# Shaping a minibinder against SEC31

The starting design is a 66-residue minibinder that rests its second and third helices against a largely helical part of a fungal SEC31, a COPII vesicle coat protein.

Target: MAGPPMGGPPPAAQPTPPPPRAAAPPPKPRHPAGDRSHIPANAQRMVDVLSQDMQRVASKAPQNFAPQVKDTQKRLNLLFDHLNNEELVKPATIDQLNQLAEAIAGKNYDLAQQIQVDVQKNKTEECGNWMVGVKRLISMSKATP

Starting design: MSRFAERFSGYSEAELREMLRFHKALRAELKQNSEDDEADEEEEKLLSETEEEIVEIRIYLAYLAQ

Computed backbone of the complex, before any changes:
Amino acid sequence: MAGPPMGGPPPAAQPTPPPPRAAAPPPKPRHPAGDRSHIPANAQRMVDVLSQDMQRVASKAPQNFAPQVKDTQKRLNLLFDHLNNEELVKPATIDQLNQLAEAIAGKNYDLAQQIQVDVQKNKTEECGNWMVGVKRLISMSKATP
Amino acid sequence: MSRFAERFSGYSEAELREMLRFHKALRAELKQNSEDDEADEEEEKLLSETEEEIVEIRIYLAYLAQ
Repeated sequence: MAGPPMGGPPPAAQPTPPPPRAAAPPPKPRHPAGDRSHIPANAQRMVDVLSQDMQRVASKAPQNFAPQVKDTQKRLNLLFDHLNNEELVKPATIDQLNQLAEAIAGKNYDLAQQIQVDVQKNKTEECGNWMVGVKRLISMSKATP
Repeated sequence: MSRFAERFSGYSEAELREMLRFHKALRAELKQNSEDDEADEEEEKLLSETEEEIVEIRIYLAYLAQ
């Protein structure tokens, strides 16, 4: 009695493929976008400072720049979502971003830029659209002293 | 002419001049960044948009000065 030949399904033995492998493992549950209740303690300072500087820039930027202010905030929110889900951004990068935030808090935007460049150069795999937001915030902060 | 009025007629001359100052300051920072960070498509796009905005504000301010 010939069983059905294996295609991509049950390779060694029988008619039913292993069910879990036919479906990719379910993705890890993620906190919804906008949730900030799970920011690690070691990242909370950077989130507070970057949010505060973004609010300052938004209050000073001209009204015709509002679409870019909104887009920059959206990209920063991606960083905050990653931190809230403890994904993508590794601990060493969190340490550097805290240093970047302290530079912003001290109005040392040249130092903040130096740190941003270093992170983008040496942590490229962690930098997505959220880094665009950080870069833009620094540039906008320099244009709104 | 009506295209510029649609975009800028709601602003005072003082507001337009502050808009110009801001965009010129941002242009300077973006030019410096592109020299330091290599060509970044998002930064190049923002720089191009900023340069266009400077030109349009200046054209409208010149129109108001007639």

Binder F22 and L26 lie against target F65, while an acidic stretch, binder D37, D40 and E42, pairs with target K135, R136 and R75. All structures and binding changes here are computed, not measured. Each trial mutates the baseline, the best design so far.

## L30->F/E42->D/E43->L

Binder E42 pairs with target R75 and R136 and contacts V132, while L30 and E43 graze target S139 and K135, respectively. Are these mutations likely to harm binding?

Yes, likely severely. D42 keeps its salt bridges but loses target V132, F30 adds nothing, and L43 has no stable partner. Poorer packing may contribute.

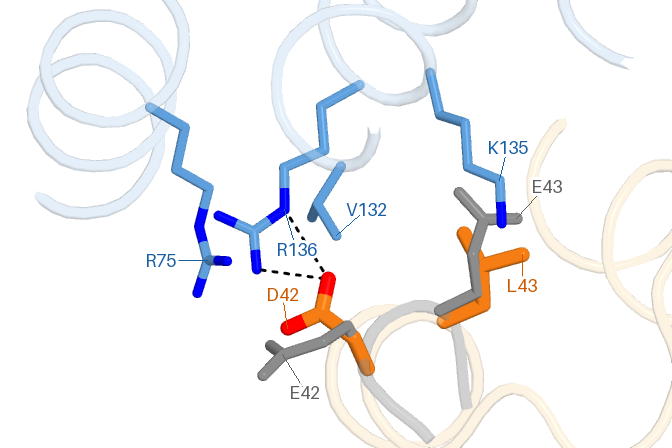
E42->D/E43->L near target R75, V132, K135 and R136, with old side chains gray, new ones orange and target residues blue. Only one of the repeated predictions is pictured each time, with dashes for its possible hydrogen bonds; the text goes by what most predictions agree on, which may be fewer bonds.

## L26->P/E29->D/E42->K

Binder L26 contacts target F65 and S139, E29 pairs with target K142, and E42 with the target arginines. Is predicted binding preserved, improved or reduced?

Greatly reduced, with no reliable placement of the binder. Proline may disrupt helix 2, and lysine may be repelled by the arginines.

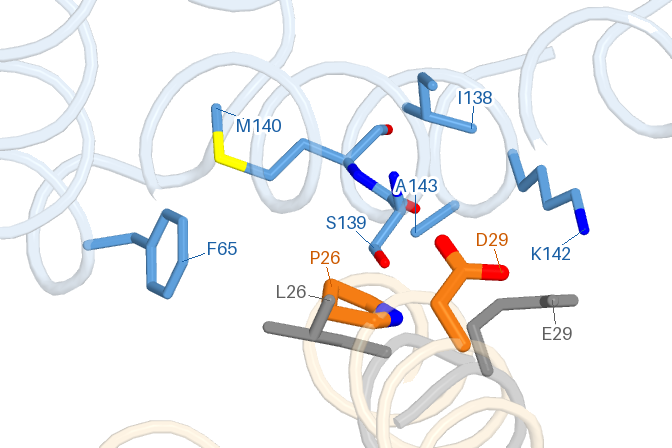
L26->P/E29->D, overlaid on the earlier pose, near target F65, S139 and K142.

## Y11->V/R21->E/E29->D

Binder Y11 touches target Q63, R21 hydrogen-bonds to the target's A143 backbone, and E29 pairs with target K142. Is this a predicted upgrade?

No, a steep downgrade. The binding position becomes uncertain, so no single mutation can be blamed.

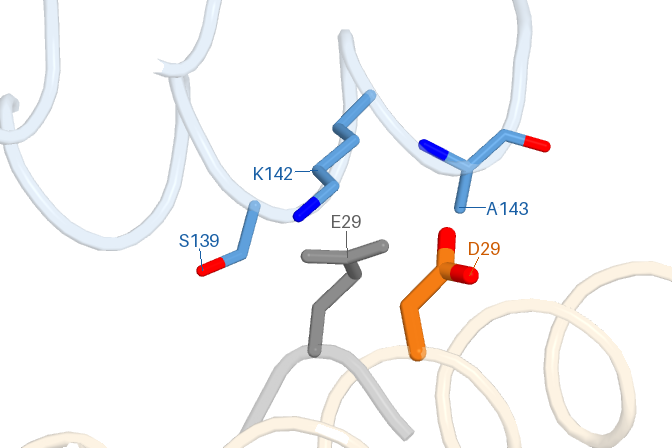
E29->D near target S139, K142 and A143.

## N33->Y/E43->L/E53->K

Binder N33 hydrogen-bonds to target Q113 and S139, E43 grazes target K135, and E53 hydrogen-bonds to target N64. Is binding likely to suffer?

Yes, likely by a lot. Y33 reaches target Q113, Q116 and K135, and L43 meets K135, but K53 only brushes target N64. The lost hydrogen bonds may outweigh these additions.

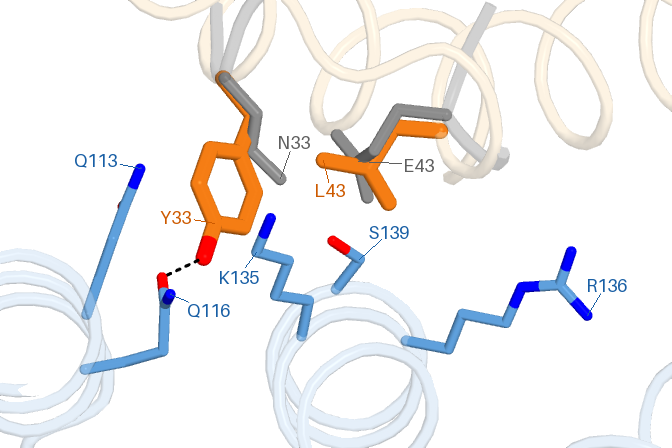
N33->Y/E43->L near target Q113, Q116, K135 and S139.

## E29->V

Binder E29 lies against target K142, forming a salt bridge. What happens to predicted binding?

It improves, and this becomes the baseline. V29 nestles against target S139, K142 and A143, and binder L26 also reaches A143. Compact nonpolar packing appears to be worth more here than the charge pair.

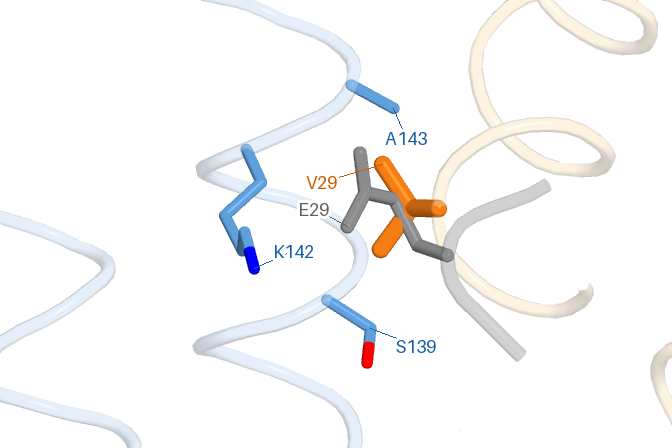
E29->V near target S139, K142 and A143.

## K24->Q

Binder K24, on helix 2, has no lasting target contact. Is glutamine a predicted upgrade?

No, a sideways move, so K24 stays. Q24 is equally uninvolved, which probably explains the tolerance.

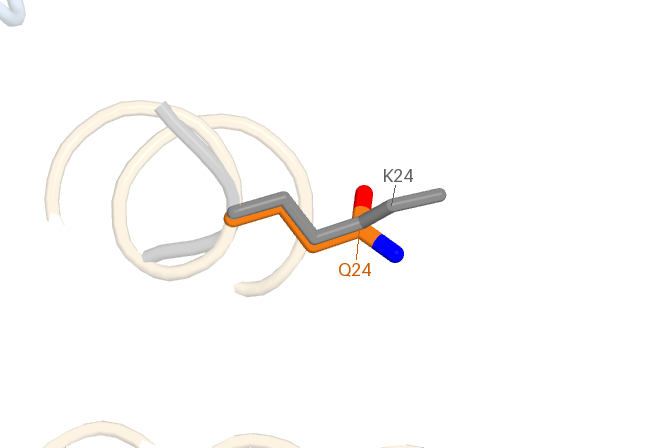
K24->Q, with no target residue close enough to draw.

## F22->W/E53->F/I57->L

Binder F22 contacts target A61, P62, F65 and T144, while E53 hydrogen-bonds to target N64 and I57 skims it. Are these mutations likely to harm binding?

Yes, likely harmful. W22 keeps the same neighbors, now hydrogen-bonding to target T144, but F53 merely leans on target N64 and L57 loses touch. Binder V29 also leaves target A143, suggesting a less snug fit.

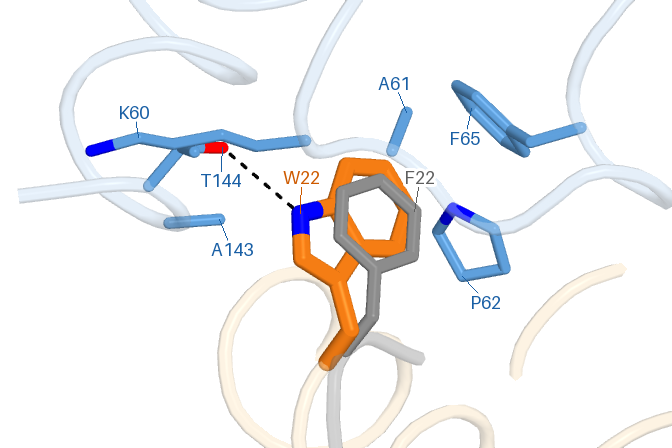
F22->W near target A61, P62, F65 and T144.

## L26->K/D40->A/E43->F

Binder L26 contacts target F65 and A143. D40 and E43 touch target K135, and E43 also hydrogen-bonds to target S139. Is predicted binding preserved, improved or reduced?

Sharply reduced, and no dependable pose emerges. Lysine in a nonpolar patch is a plausible cause, though the lost acids could also matter.

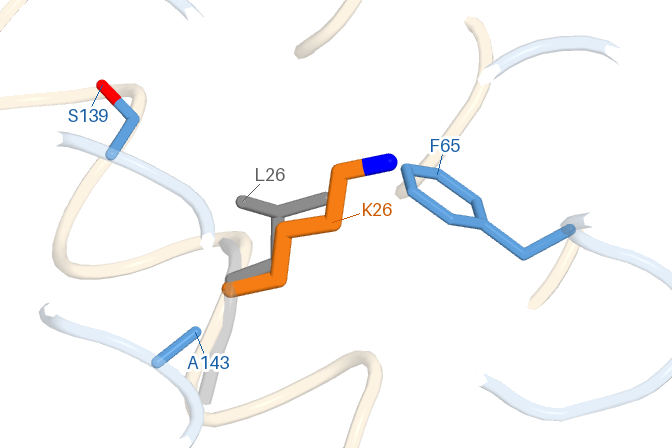
L26->K, overlaid on the earlier pose, near target F65, S139 and A143.

## F22->Y/V29->A/D40->Q

Binder F22 sits against target A61, P62, F65 and T144, V29 against target S139, K142 and A143, and D40 against target K135. Is this a predicted upgrade?

No, a large downgrade. Y22 trades target T144 for A143, which binder A29 and L26 no longer reach, and Q40 disengages. Helix 2 may pack less well.

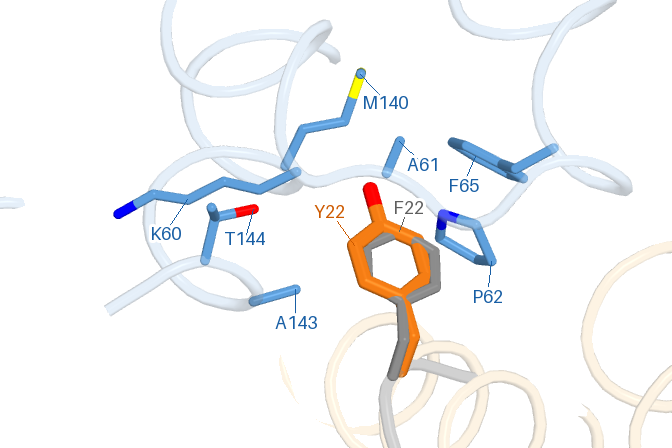
F22->Y near target P62, F65, A143 and T144.

## L46->Q

Binder L46, on helix 3, rests on target F65 and Q68. Is glutamine likely to harm binding?

Yes, likely severely. Q46 leaves target F65 and only grazes Q68 and R136. A polar amide seems a poor substitute for hydrophobic contact with that ring.

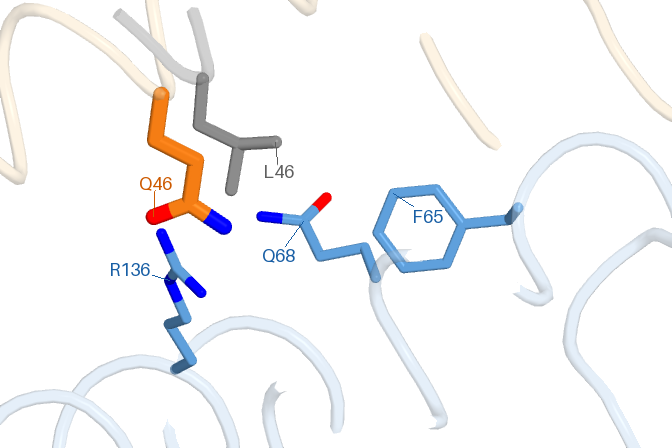
L46->Q near target F65, Q68 and R136.

## D37->E

In this baseline, binder loop residue D37 has no consistent partner. How does predicted binding respond?

It is preserved, and D37 stays. E37 just brushes target V117 and K135, so the extra length apparently buys little.

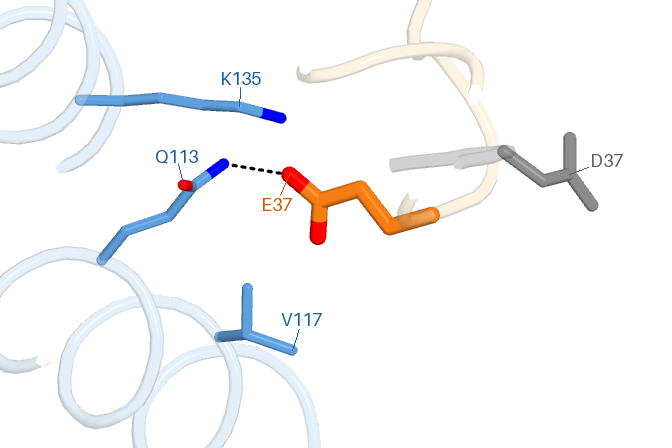
D37->E near target Q113, V117 and K135.

## N33->Q

Binder N33 hydrogen-bonds to target Q113 and S139. Is the longer amide a predicted upgrade?

No, a sideways move, leaving the baseline unchanged. Q33 touches both residues and keeps the bond to target S139, which may suffice.

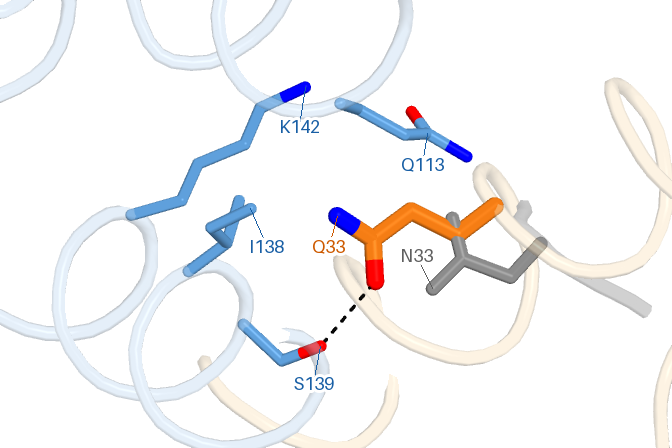
N33->Q near target Q113 and S139.

## L30->S/D40->G/E43->D

Binder L30 skims target S139, E43 hydrogen-bonds to it, and both D40 and E43 touch target K135. Is binding likely to suffer?

Yes, likely badly. D43 pairs with target K135, but S30 and G40 make no lasting contact, and binder L26 and V29 leave target A143. Serine and glycine may loosen the binder's structure.

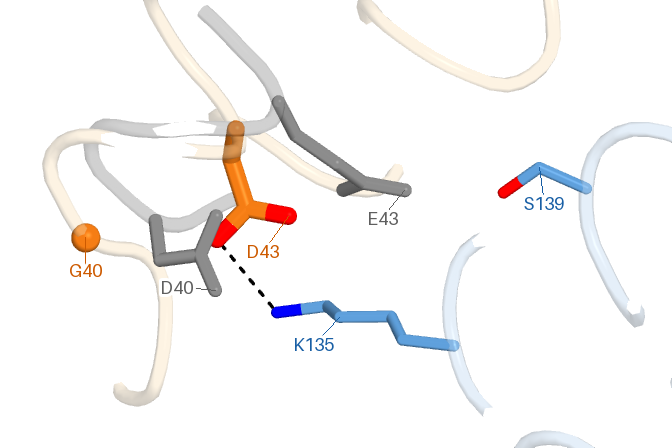
D40->G/E43->D near target K135 and S139.

## E42->N/E43->M/L46->F

Binder E42 contacts target V132 and pairs with R136, E43 meets target K135 and S139, and L46 rests on target F65 and Q68. Is predicted binding preserved, improved or reduced?

Improved, making this the baseline. N42 keeps only target V132, M43 lies along target K135 and R136, and F46 spans target F65, Q68, R136 and M140. Broader nonpolar packing probably helps, though the three mutations arrive together.

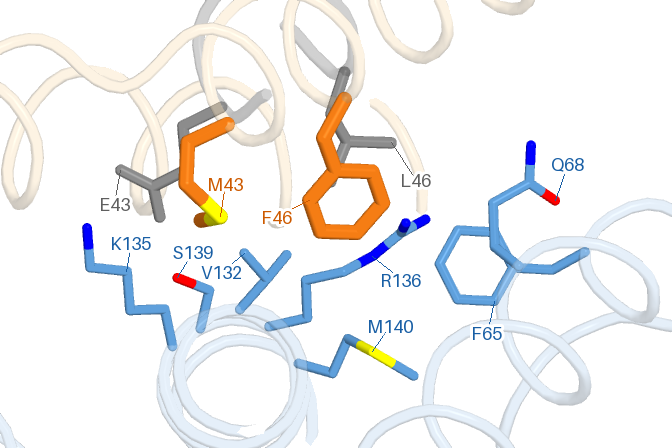
E43->M/L46->F near target F65, Q68, K135, R136 and M140.

## L30->A/E49->S/E53->Q

Binder L30 and E49 graze target S139 and Q68, respectively, and E53 hydrogen-bonds to target N64. Is this a predicted upgrade?

No, a major downgrade. S49 takes over bonding to target N64, while A30 and Q53 have no stable partners. Binder M43 loses target R136 and F46 loses target M140, suggesting that helix 3 sits less well.

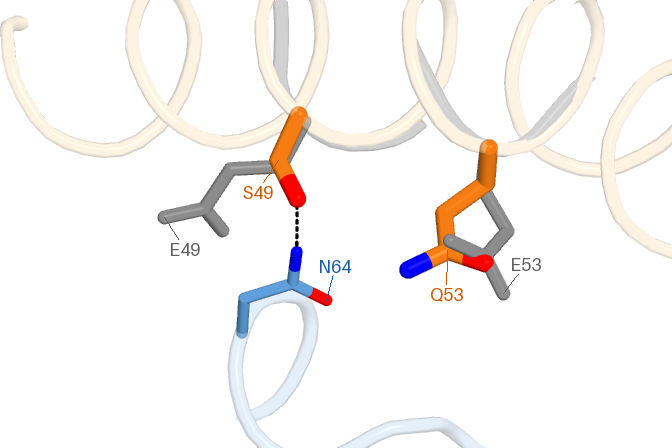
E49->S/E53->Q near target N64, with the old binder overlaid on the new pose.

## Y11->M/L26->F/E53->K

Binder Y11 touches target Q63, L26 fits among target F65, S139, M140 and A143, and E53 bonds to target N64. Are these mutations likely to harm binding?

Yes, likely severely, and the binder cannot be placed reliably. F26 may crowd the site, but the other mutations could contribute.

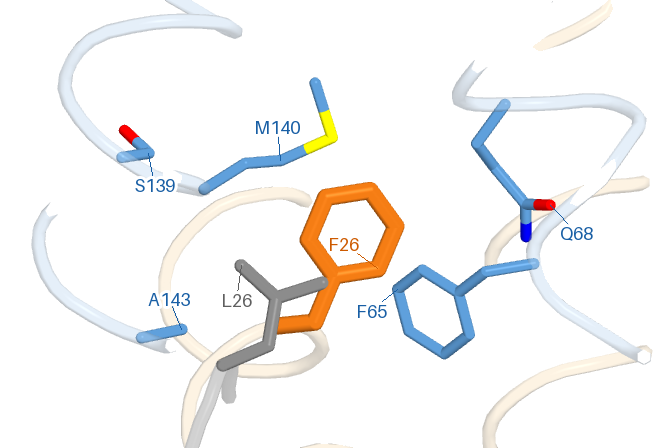
L26->F near target F65, S139, M140 and A143.

## N42->E

Binder N42 touches target V132. What does restoring glutamate do to predicted binding?

Binding is predicted to be preserved, and N42 stays. E42 keeps target V132 and adds salt bridges to R75 and R136, perhaps offset by the cost of shedding water. This suggests the earlier gain comes from binder M43, F46 or both.

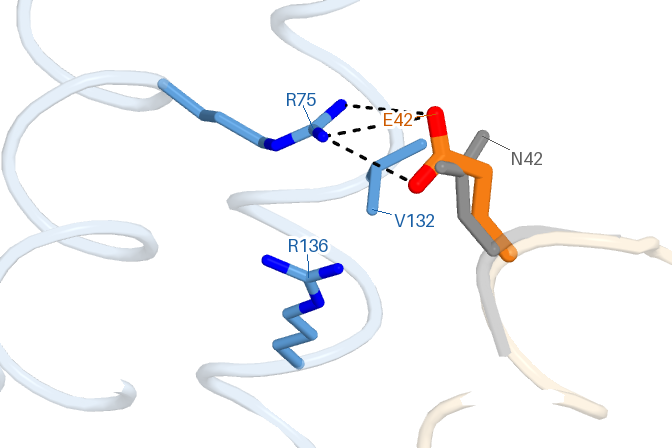
N42->E near target R75, V132 and R136.

## L30->S/N33->V/F46->H

Binder L30 skims target S139, N33 bonds to target Q113 and S139, and F46 covers target F65, Q68, R136 and M140. Is this a predicted upgrade?

No, a steep downgrade. The binder shifts, H46 lands on target A143, and S30 and V33 lack stable contacts. Histidine may be too polar for the original site.

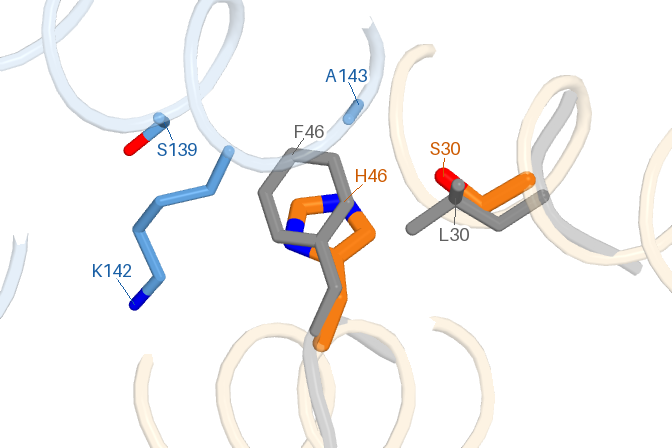
L30->S/F46->H near target S139, K142 and A143, with the old binder overlaid on the new pose.

## F46->A

Binder F46 contacts target F65, Q68, R136 and M140. Is alanine likely to harm binding?

Yes, likely severely. The binder adopts a different pose, with A46 against target A143. The large side chain appears to anchor helix 3.

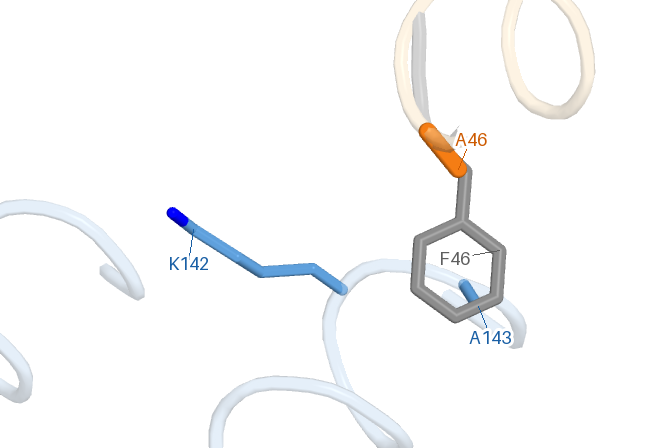
F46->A near target K142 and A143, with the old binder overlaid on the new pose.

## What this target wants

The best design carries E29->V/E42->N/E43->M/L46->F. It is predicted to bind far better than the start, with a confidently modelled interface.

Final design: MSRFAERFSGYSEAELREMLRFHKALRAVLKQNSEDDEADENMEKFLSETEEEIVEIRIYLAYLAQ

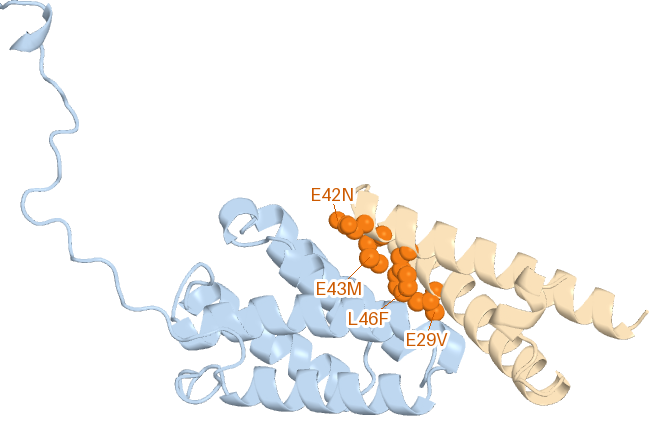
The final complex, with the target pale blue, the binder pale orange and mutated side chains as orange spheres.

The predictions favor nonpolar packing around target F65, M140 and A143. The clearest evidence supports a large hydrophobic residue at binder position 46, where glutamine or alanine is costly, and valine over glutamate at 29. Binder F22 and L26 complete this patch, and M43 lies along target K135 and R136, although these positions are only tested in combination.

Around that core, the predictions favor keeping an amide at binder 33 for target S139, acids at 37 and 40 near target K135, and E53 for target N64. Binder positions 24, 37 and 42 tolerate similar-sized polar replacements, and extra salt bridges at 42 bring no clear gain. Every combination that replaces binder F22, L26, L30 or E53 fares worse, so the predictions favor leaving them alone, and especially avoiding proline or charge in the nonpolar core.